Designing a minibinder against streptococcal GbpB/SagA

The target is the Streptococcus secreted antigen GbpB/SagA, a peptidoglycan hydrolase also known as PcsB.

Target sequence: MLLNFKLFSQKDTPWAGDWWGDAASWGANAARDGFRTGTTPEVGAIISWNDGALGHVAYVTAVNEEGQIQVLEANYRGQQWVDNFRDWFNPMDTIGEITYIYNN

Starting binder sequence: DEEEREFERLLRALEAFFRRRNEEAPESSREFASAMIRALREMARRSPRARRTILNLLRRIRRGEMSFDQIVIAFLMLLPANGRNEIIDIIRRQ

Predicted starting complex, target first:
């Protein structure tokens, strides 16, 4: 696989600043740092679940008209690699307070 | 220099970490992990600023401060959109 990194920009990354802490805190901390956040899924957004504990984060790869999404994630049900584990799922059927962090 | 040696040592440690986690993973997940390591190394070669940013995250990982889901997202977001999409496509087969 060939990757072109010719146009890399440090300013385009949400991680250029301070550490956002536990996955559950990423939504609130991203908003504090001036990133756009919301409750509507978008391809390319980070989804953050605040379950009252450490939480979970994933990368949104697809959204459909039924409000379902696909994501890439790790640590889903103890699985320690990255995959599209859930296929299409409705994020509103999952446990935890959801925040999307938009990459714009 | 000393910082460059630290970078290489920590990146090799991350590569070994991913390899261990992916021992029973699907081939696409193993390819994703390998592609991610190659992408990070290339970014660091081309940009000292990128190398410093990656190194700071590697140090945080070494200190046990990041969960695996956070690690994956952090590195995905460091990639330019073009390279990120290529790596995502390794897993997204539809």
């Amino acid at each position: 696989m060939l990757l072109n990194f010719k146009l890399f920009s440090q300013k385009d990354t949400p991680w250029a600043g301070d550490w956002w802490g536990d996955a559950a805190s990423w939504g609130a901390n991203a908003a504090r740092d001036g990133f756009r956040t919301g409750t509507t899924p978008e391809v390319g957004a980070i989804i953050s679940w605040n379950d009252g504990a450490l939480g979970h984060v994933a990368y949104v790869t697809a959204v459909n008209e039924e409000g379902q999404i696909q994501v890439l994630e790790a640590n889903y049900r103890g699985q320690q690699w990255v995959d599209n584990f859930r296929d299409w799922f409705n994020p509103m059927d999952t446990i935890g307070e959801i925040t999307y962090i938009y990459n714009n | 220099d000393e910082e460059e040696r630290e970078f290489e040592r920590l990146l090799r440690a991350l590569e070994a970490f991913f390899r261990r986690r992916n021992e029973e993973a699907p081939e696409s997940s193993r390819e994703f992990a390998s592609a991610m390591i190659r992408a990070l190394r290339e970014m660091a070669r081309r940009s000292p600023r990128a190398r410093r940013t990656i190194l700071n995250l590697l140090r945080r990982i070494r200190r046990g401060e990041m969960s695996f889901d956070q690690i994956v997202i952090a590195f995905l977001m460091l990639l330019p959109a073009n390279g990120r999409n290529e790596i995502i496509d390794i897993i997204r087969r539809q």

All structures here are computed, and every effect on binding is an estimate that no experiment has tested.

Problem: In the starting design, our first template, binder R21 in helix 1 hydrogen-bonds to target Q80, and binder A25 in the next loop touches target W81. What happens with R21Y and A25F?

Solution: The pair is expected to hurt badly, so the template stays. The variant cannot be placed reliably on the target. Two new aromatic rings may crowd this edge of the site, though their effects cannot be separated.

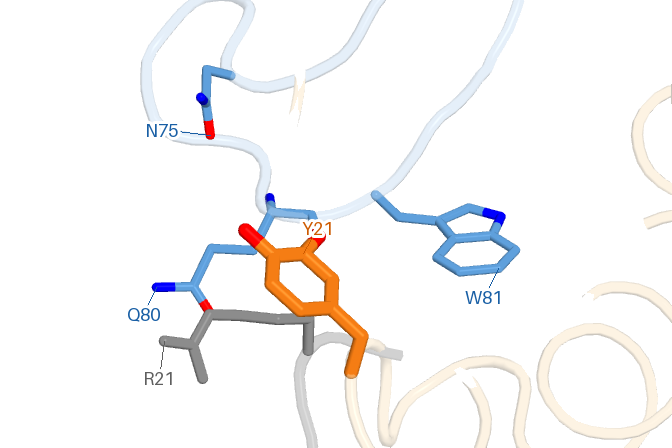
Binder R21Y near target N75, Q80 and W81, with the old side chain gray, the new one orange and target residues blue. Only one of the repeated predictions is pictured each time, with dashes for its possible hydrogen bonds; the discussion ignores those that don't recur across predictions.

Problem: On binder helix 5, I88 rests against target Y59 and L72, while R92 meets target T61. How do I88V and R92L fare?

Solution: Together they are expected to help, and this variant becomes the template. V88 and L92 keep the same partners. Compact, uncharged side chains may fit this largely nonpolar strand surface better, but either mutation could be responsible.

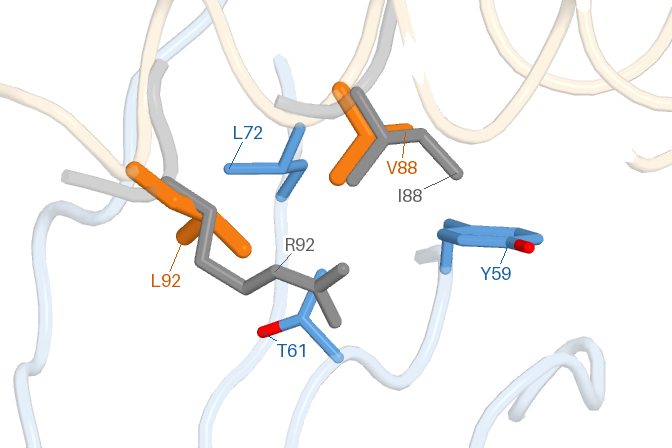
Binder I88V and R92L with target Y59, T61 and L72.

Problem: Binder A25 offers target W81 only a methyl group. What does A25W do?

Solution: It is expected to hurt and is dropped. W25 still touches target W81, but the large ring finds no new partner. Along with the earlier variant containing A25F, this suggests that the loop accommodates a small residue more easily.

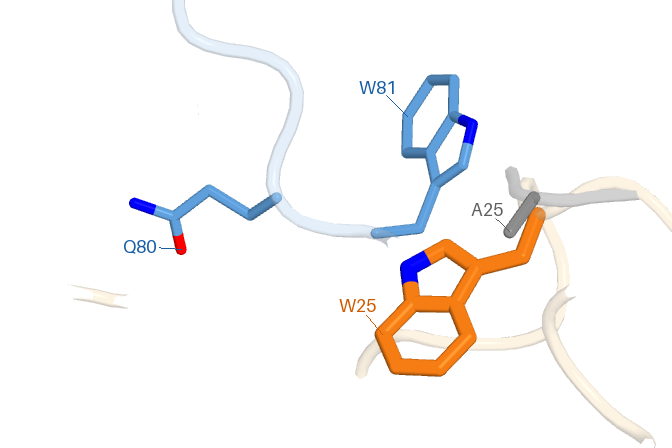
Binder A25W beside target Q80 and W81.

Problem: Next door in the loop, binder E24 also lies against target W81. What about E24Y?

Solution: This mutation is expected to hurt, leaving the template unchanged. Y24 only grazes target W81. The flexible glutamate may lie along the tryptophan in a way that a rigid ring cannot.

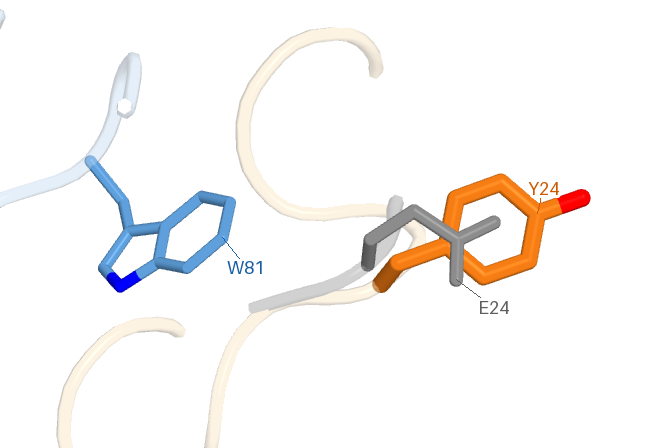
Binder E24Y beside target W81.

Problem: In binder helix 4, Q70 touches target W19, A23 and W26 and hydrogen-bonds to the backbone of target G21. Binder A74 contacts target W15. What comes of Q70T with A74S?

Solution: The combination is expected to help and becomes the new template. T70 keeps target A23 and W26 but gives up the hydrogen bond, while S74 merely brushes target W15 and W26. A short, branched residue at 70 may sit more comfortably among the tryptophans, although the contacts show no obvious gain and neither mutation is tested alone.

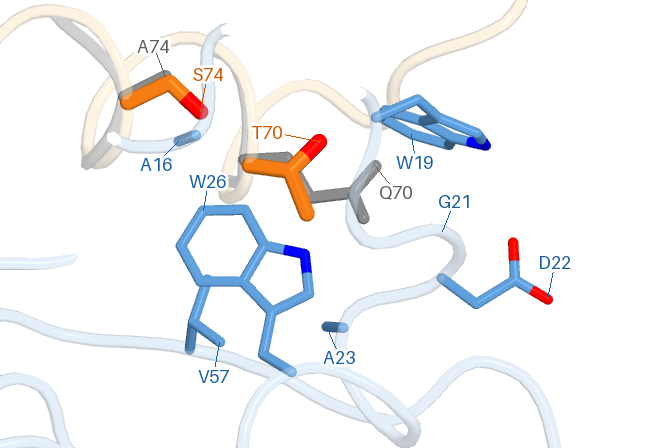
Binder Q70T and A74S with target residues including W19, G21, A23 and W26.

Problem: Binder F32, in helix 2, leans on target V82. How does the design respond to F32I?

Solution: A large loss in binding is predicted, and the mutation is discarded. I32 still reaches target V82, and a few contacts appear elsewhere, but binder V88 loses target Y59 and L72, and binder L92 loses target T61. The phenylalanine may support the packing that holds helix 5 against the target.

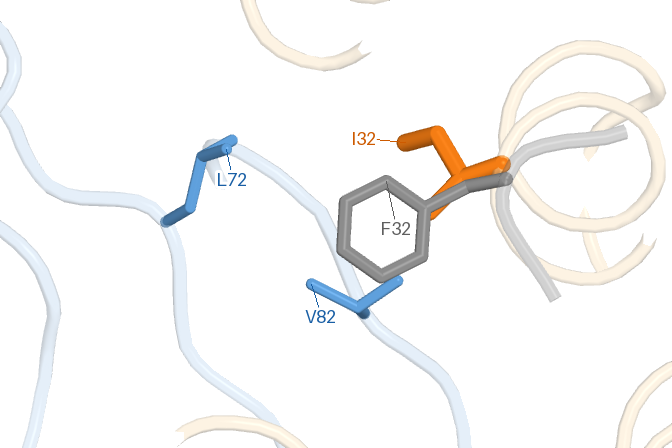
Binder F32I near target L72 and V82.

Problem: Binder L76, in helix 4, sits against the ring of target Y59. What is the effect of L76H?

Solution: Histidine is expected to hurt, so leucine stays. H76 still contacts target Y59, and binder L92 picks up target N84. The likely cost is burying a polar ring, whose nitrogens need hydrogen-bond partners, where a hydrocarbon used to sit.

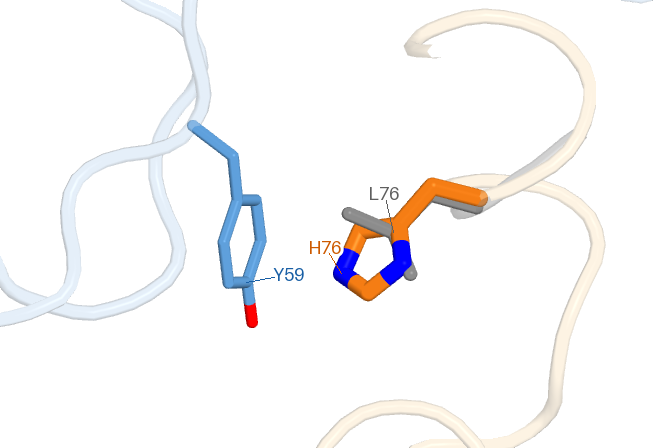
Binder L76H beside target Y59.

Problem: Binder T70 touches target A23 and W26, and binder I73, a turn along helix 4, reaches target W26, I46, V57, A58 and Y59. What follows from T70Y and I73G?

Solution: This variant is expected to hurt severely and is set aside. No dependable binding arrangement emerges. Glycine removes a central hydrophobic side chain and tends to weaken helices, while tyrosine may be too big for position 70. Either or both could be the cause.

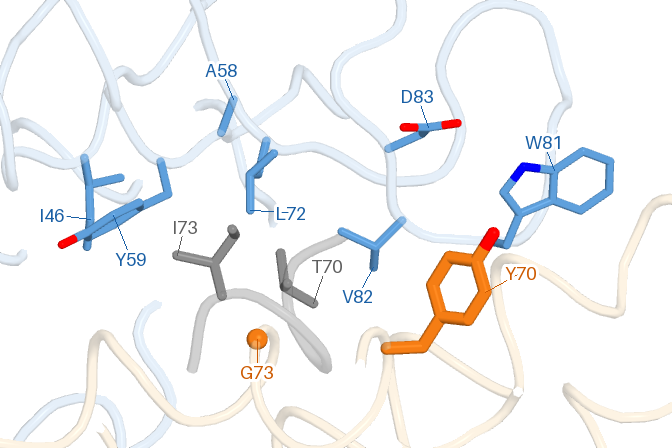
Binder T70Y and I73G overlaid on the template's pose, with target residues including I46, A58 and Y59.

Problem: Binder loop residues P26 and P80 contact the target, the first at W81 and the second at N4 and F5. How do P26V and P80Y turn out?

Solution: They are expected to hurt a great deal, and the template stands. The binder's position on the target becomes uncertain, leaving no contacts to interpret. Replacing both prolines might loosen the loops, but this does not show that either is essential.

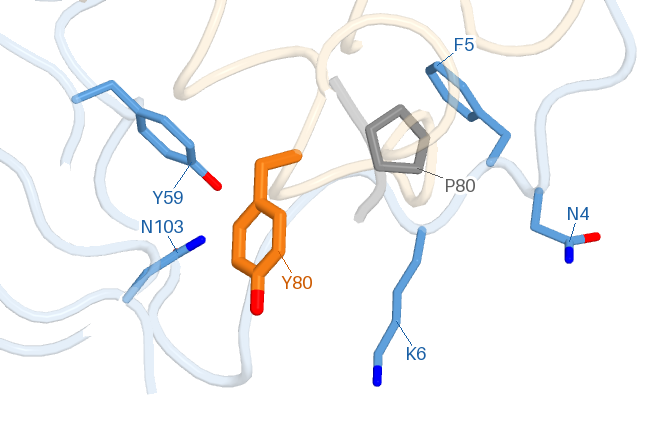
Binder P80Y overlaid on the template's pose, near target N4, F5, K6, Y59 and N103.

Problem: Binder A39, in helix 2, just brushes target M1, while binder L78, in helix 4, touches target W15. What do A39M and L78F bring?

Solution: Little change is expected, and neither is kept. M39 makes no lasting target contact, and F78 meets target A16 instead. Binder M43 and P80 gain target F8, but P80 loses target F5 and binder R84 loses its hydrogen bond to target Y59. These gains and losses may cancel.

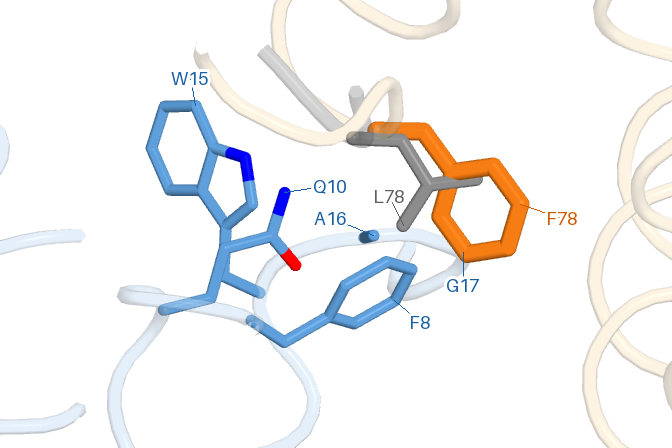
Binder L78F near target F8, W15 and A16.

Problem: Binder S47, in the loop after helix 2, touches target F5. What does S47L change?

Solution: It is expected to be about neutral, so the template remains. L47 has no consistent partner on the target. Binder M43 loses target F5, while binder I91 gains target V82. The target's N-terminal stretch may be too mobile to reward a greasier side chain.

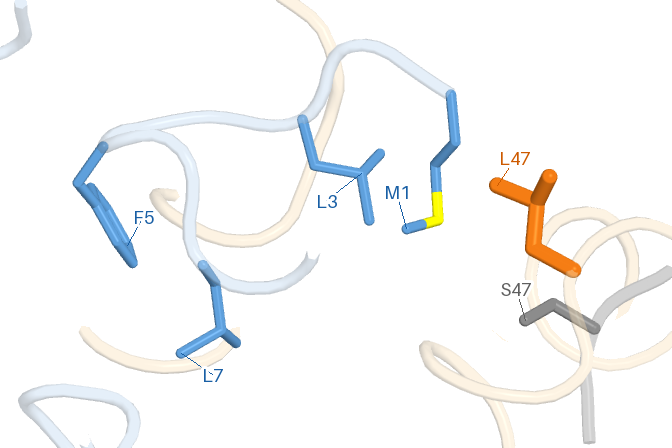
Binder S47L near target M1, L3, F5 and L7.

Problem: Binder R21 hydrogen-bonds to target Q80, and binder P80 lies against target N4 and F5. Where do R21H and P80F lead?

Solution: Predicted binding stays much the same, and the pair is not adopted. The binder shifts on the target. H21 touches target Q80 without the hydrogen bond, and F80 meets target F5 and Y59, while binder R84 leaves Y59. Apparently neither the arginine at 21 nor the proline at 80 is indispensable.

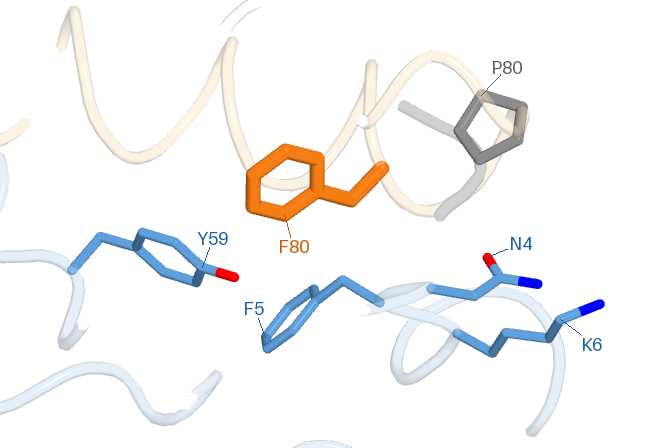
Binder P80F with target N4, F5, K6 and Y59.

Problem: Binder R60, in helix 3, lies against target W19, and binder S74 skims target W15 and W26. What results from R60M and S74T?

Solution: No real difference is expected, and the template holds. M60 only grazes target G17, and T74 lightly touches target W26. Binder M77 and P80 also lose target W15 and F5, respectively, which suggests that these outer contacts contribute little.

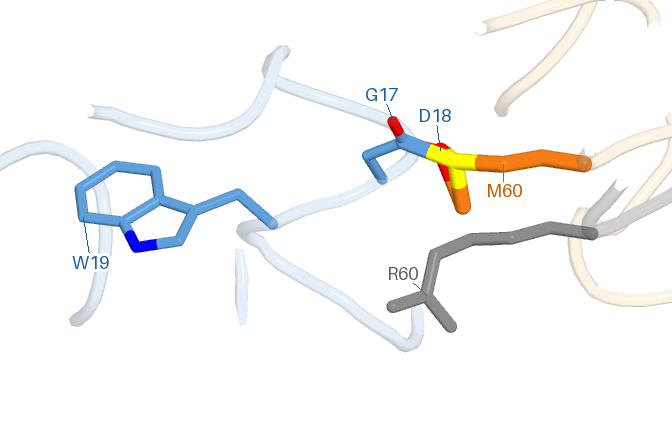
Binder R60M near target G17, D18 and W19.

Problem: Binder S47 contacts target F5, and binder E65, in the loop before helix 4, is in faint contact with target W19. What if S47L is paired with E65W?

Solution: The pair is expected neither to help nor to hurt and is left out. L47 does reach target F5 this time, but W65 finds no stable partner, and binder M66 and L78 lose target W19 and W15, respectively. Extra hydrophobic area seems to offer little at this rim.

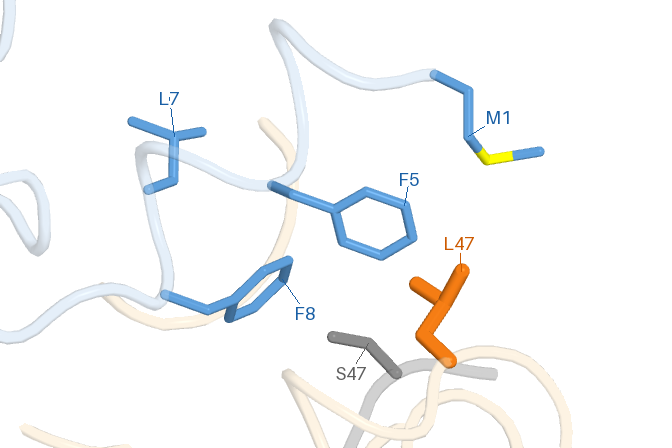
Binder S47L with target M1, F5, L7 and F8.

Problem: Binder P26 rests on target W81, and binder E65 skims target W19. How do P26S and E65Q compare with the template?

Solution: They are expected to leave binding about level and are not retained. S26 leaves target W81 for a light touch on target D83, while Q65 skims target W19 as before. The loop evidently can manage without its proline, at least in this pairing.

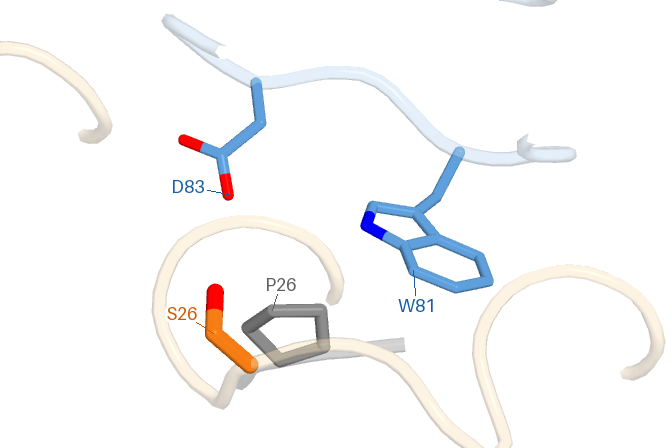
Binder P26S near target W81 and D83.

Problem: In helix 4, binder D69 contacts target H56 and V57, hydrogen-bonding to the histidine and to the valine's backbone. Binder T70 touches target A23 and W26. What happens with D69N and T70V?

Solution: The expected effect is negligible, so the template stays. N69 preserves those hydrogen bonds, reaches target A74 and N75, and bonds to the backbone of A74. V70 keeps the threonine's partners, while binder I73 loses target Y59. Hydrogen bonding may matter more than charge at 69.

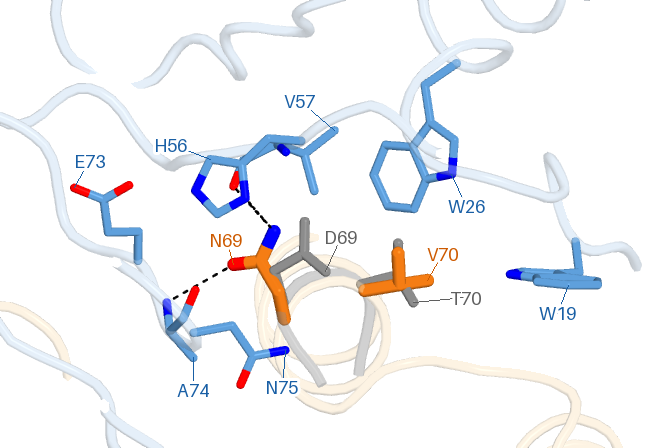
Binder D69N and T70V with target residues including W26, H56, V57, A74 and N75.

Problem: Binder R49, in helix 3, touches target L7 and F8, while binder I73 nestles among target W26, I46, V57, A58 and Y59. What do R49F and I73L do?

Solution: Binding is predicted to hold roughly steady, and neither is carried forward. F49 retains only target F8, but L73 keeps all the isoleucine's partners. This pocket appears to accept another aliphatic side chain of the same size.

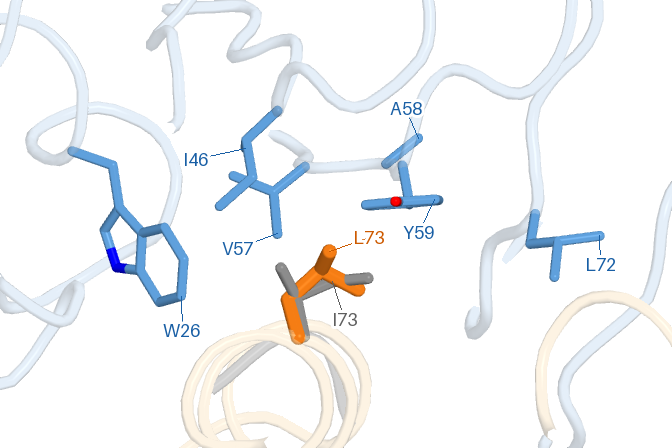
Binder I73L among target W26, I46, V57, A58, Y59 and L72.

Problem: Binder F68, at the start of helix 4, contacts target A74, N75, Q80 and W81. How does F68L fare?

Solution: Leucine is expected to help, and this variant becomes the template. L68 keeps target A74, N75 and Q80 but lets go of W81. Elsewhere, binder I91 gains target V82 and binder M77 loses target W15. The smaller side chain may let the binder settle more easily against these target loops.

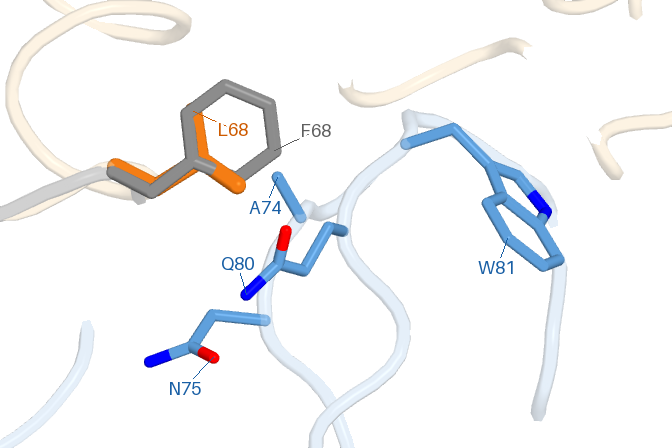
Binder F68L with target A74, N75, Q80 and W81.

Problem: In this template, binder T70 touches target W19, A23 and W26. What does T70V do alone?

Solution: It is expected to make little difference, and threonine stays. V70 keeps target A23 and W26 but not W19, and binder Q94 gains a hydrogen bond to target D83. Valine and threonine have similar shapes, so compactness probably matters more here than the hydroxyl.

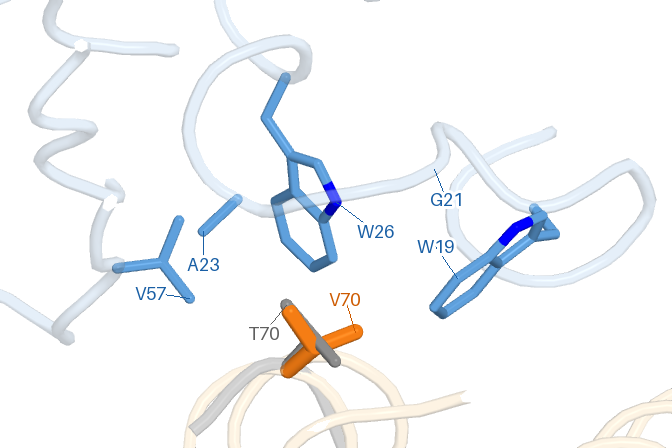
Binder T70V with target W19, G21, A23, W26 and V57.

The best design is the template carrying F68L, Q70T, A74S, I88V and R92L. It is predicted to bind far better than the start, with a confidently modeled interface.

Final binder sequence: DEEEREFERLLRALEAFFRRRNEEAPESSREFASAMIRALREMARRSPRARRTILNLLRRIRRGEMSLDTIVISFLMLLPANGRNEIVDIILRQ

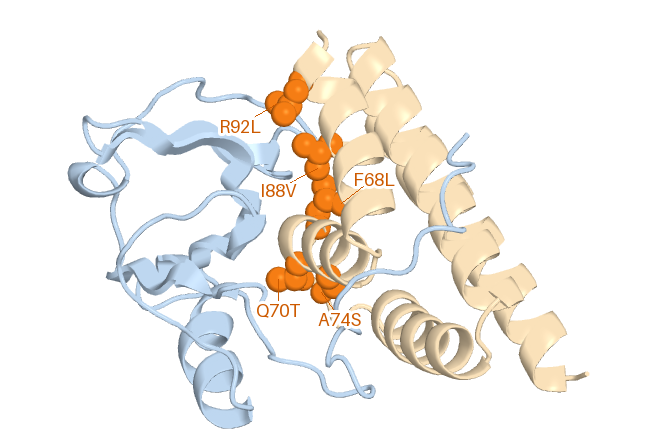
The final complex, with the target pale blue, the binder pale orange and the changed side chains as orange spheres.

The predictions favor an interface centered on binder helix 4. Position 73 suits isoleucine or leucine against target W26, I46 and V57 through Y59, with nonpolar L76 and M77 also covering target Y59. Position 69 suits aspartate or asparagine, which can hydrogen-bond to target H56 and the V57 backbone. On either side, the models prefer leucine at 68 and a short, branched residue at 70, accompanied by a small one at 74. On binder helix 5, valine at 88 and leucine at 92 are favored as a pair against target Y59, L72 and T61, and binder position 32 does best keeping its phenylalanine beside target V82.

The predictions argue against aromatic residues at binder positions 24 and 25 next to target W81, histidine at 76, and the combinations T70Y with I73G and P26V with P80Y. Added hydrophobic bulk facing the target's N-terminus or the rim around target W19 brings no predicted gain. Overall, they favor modest side chains that fit closely at the center of the site.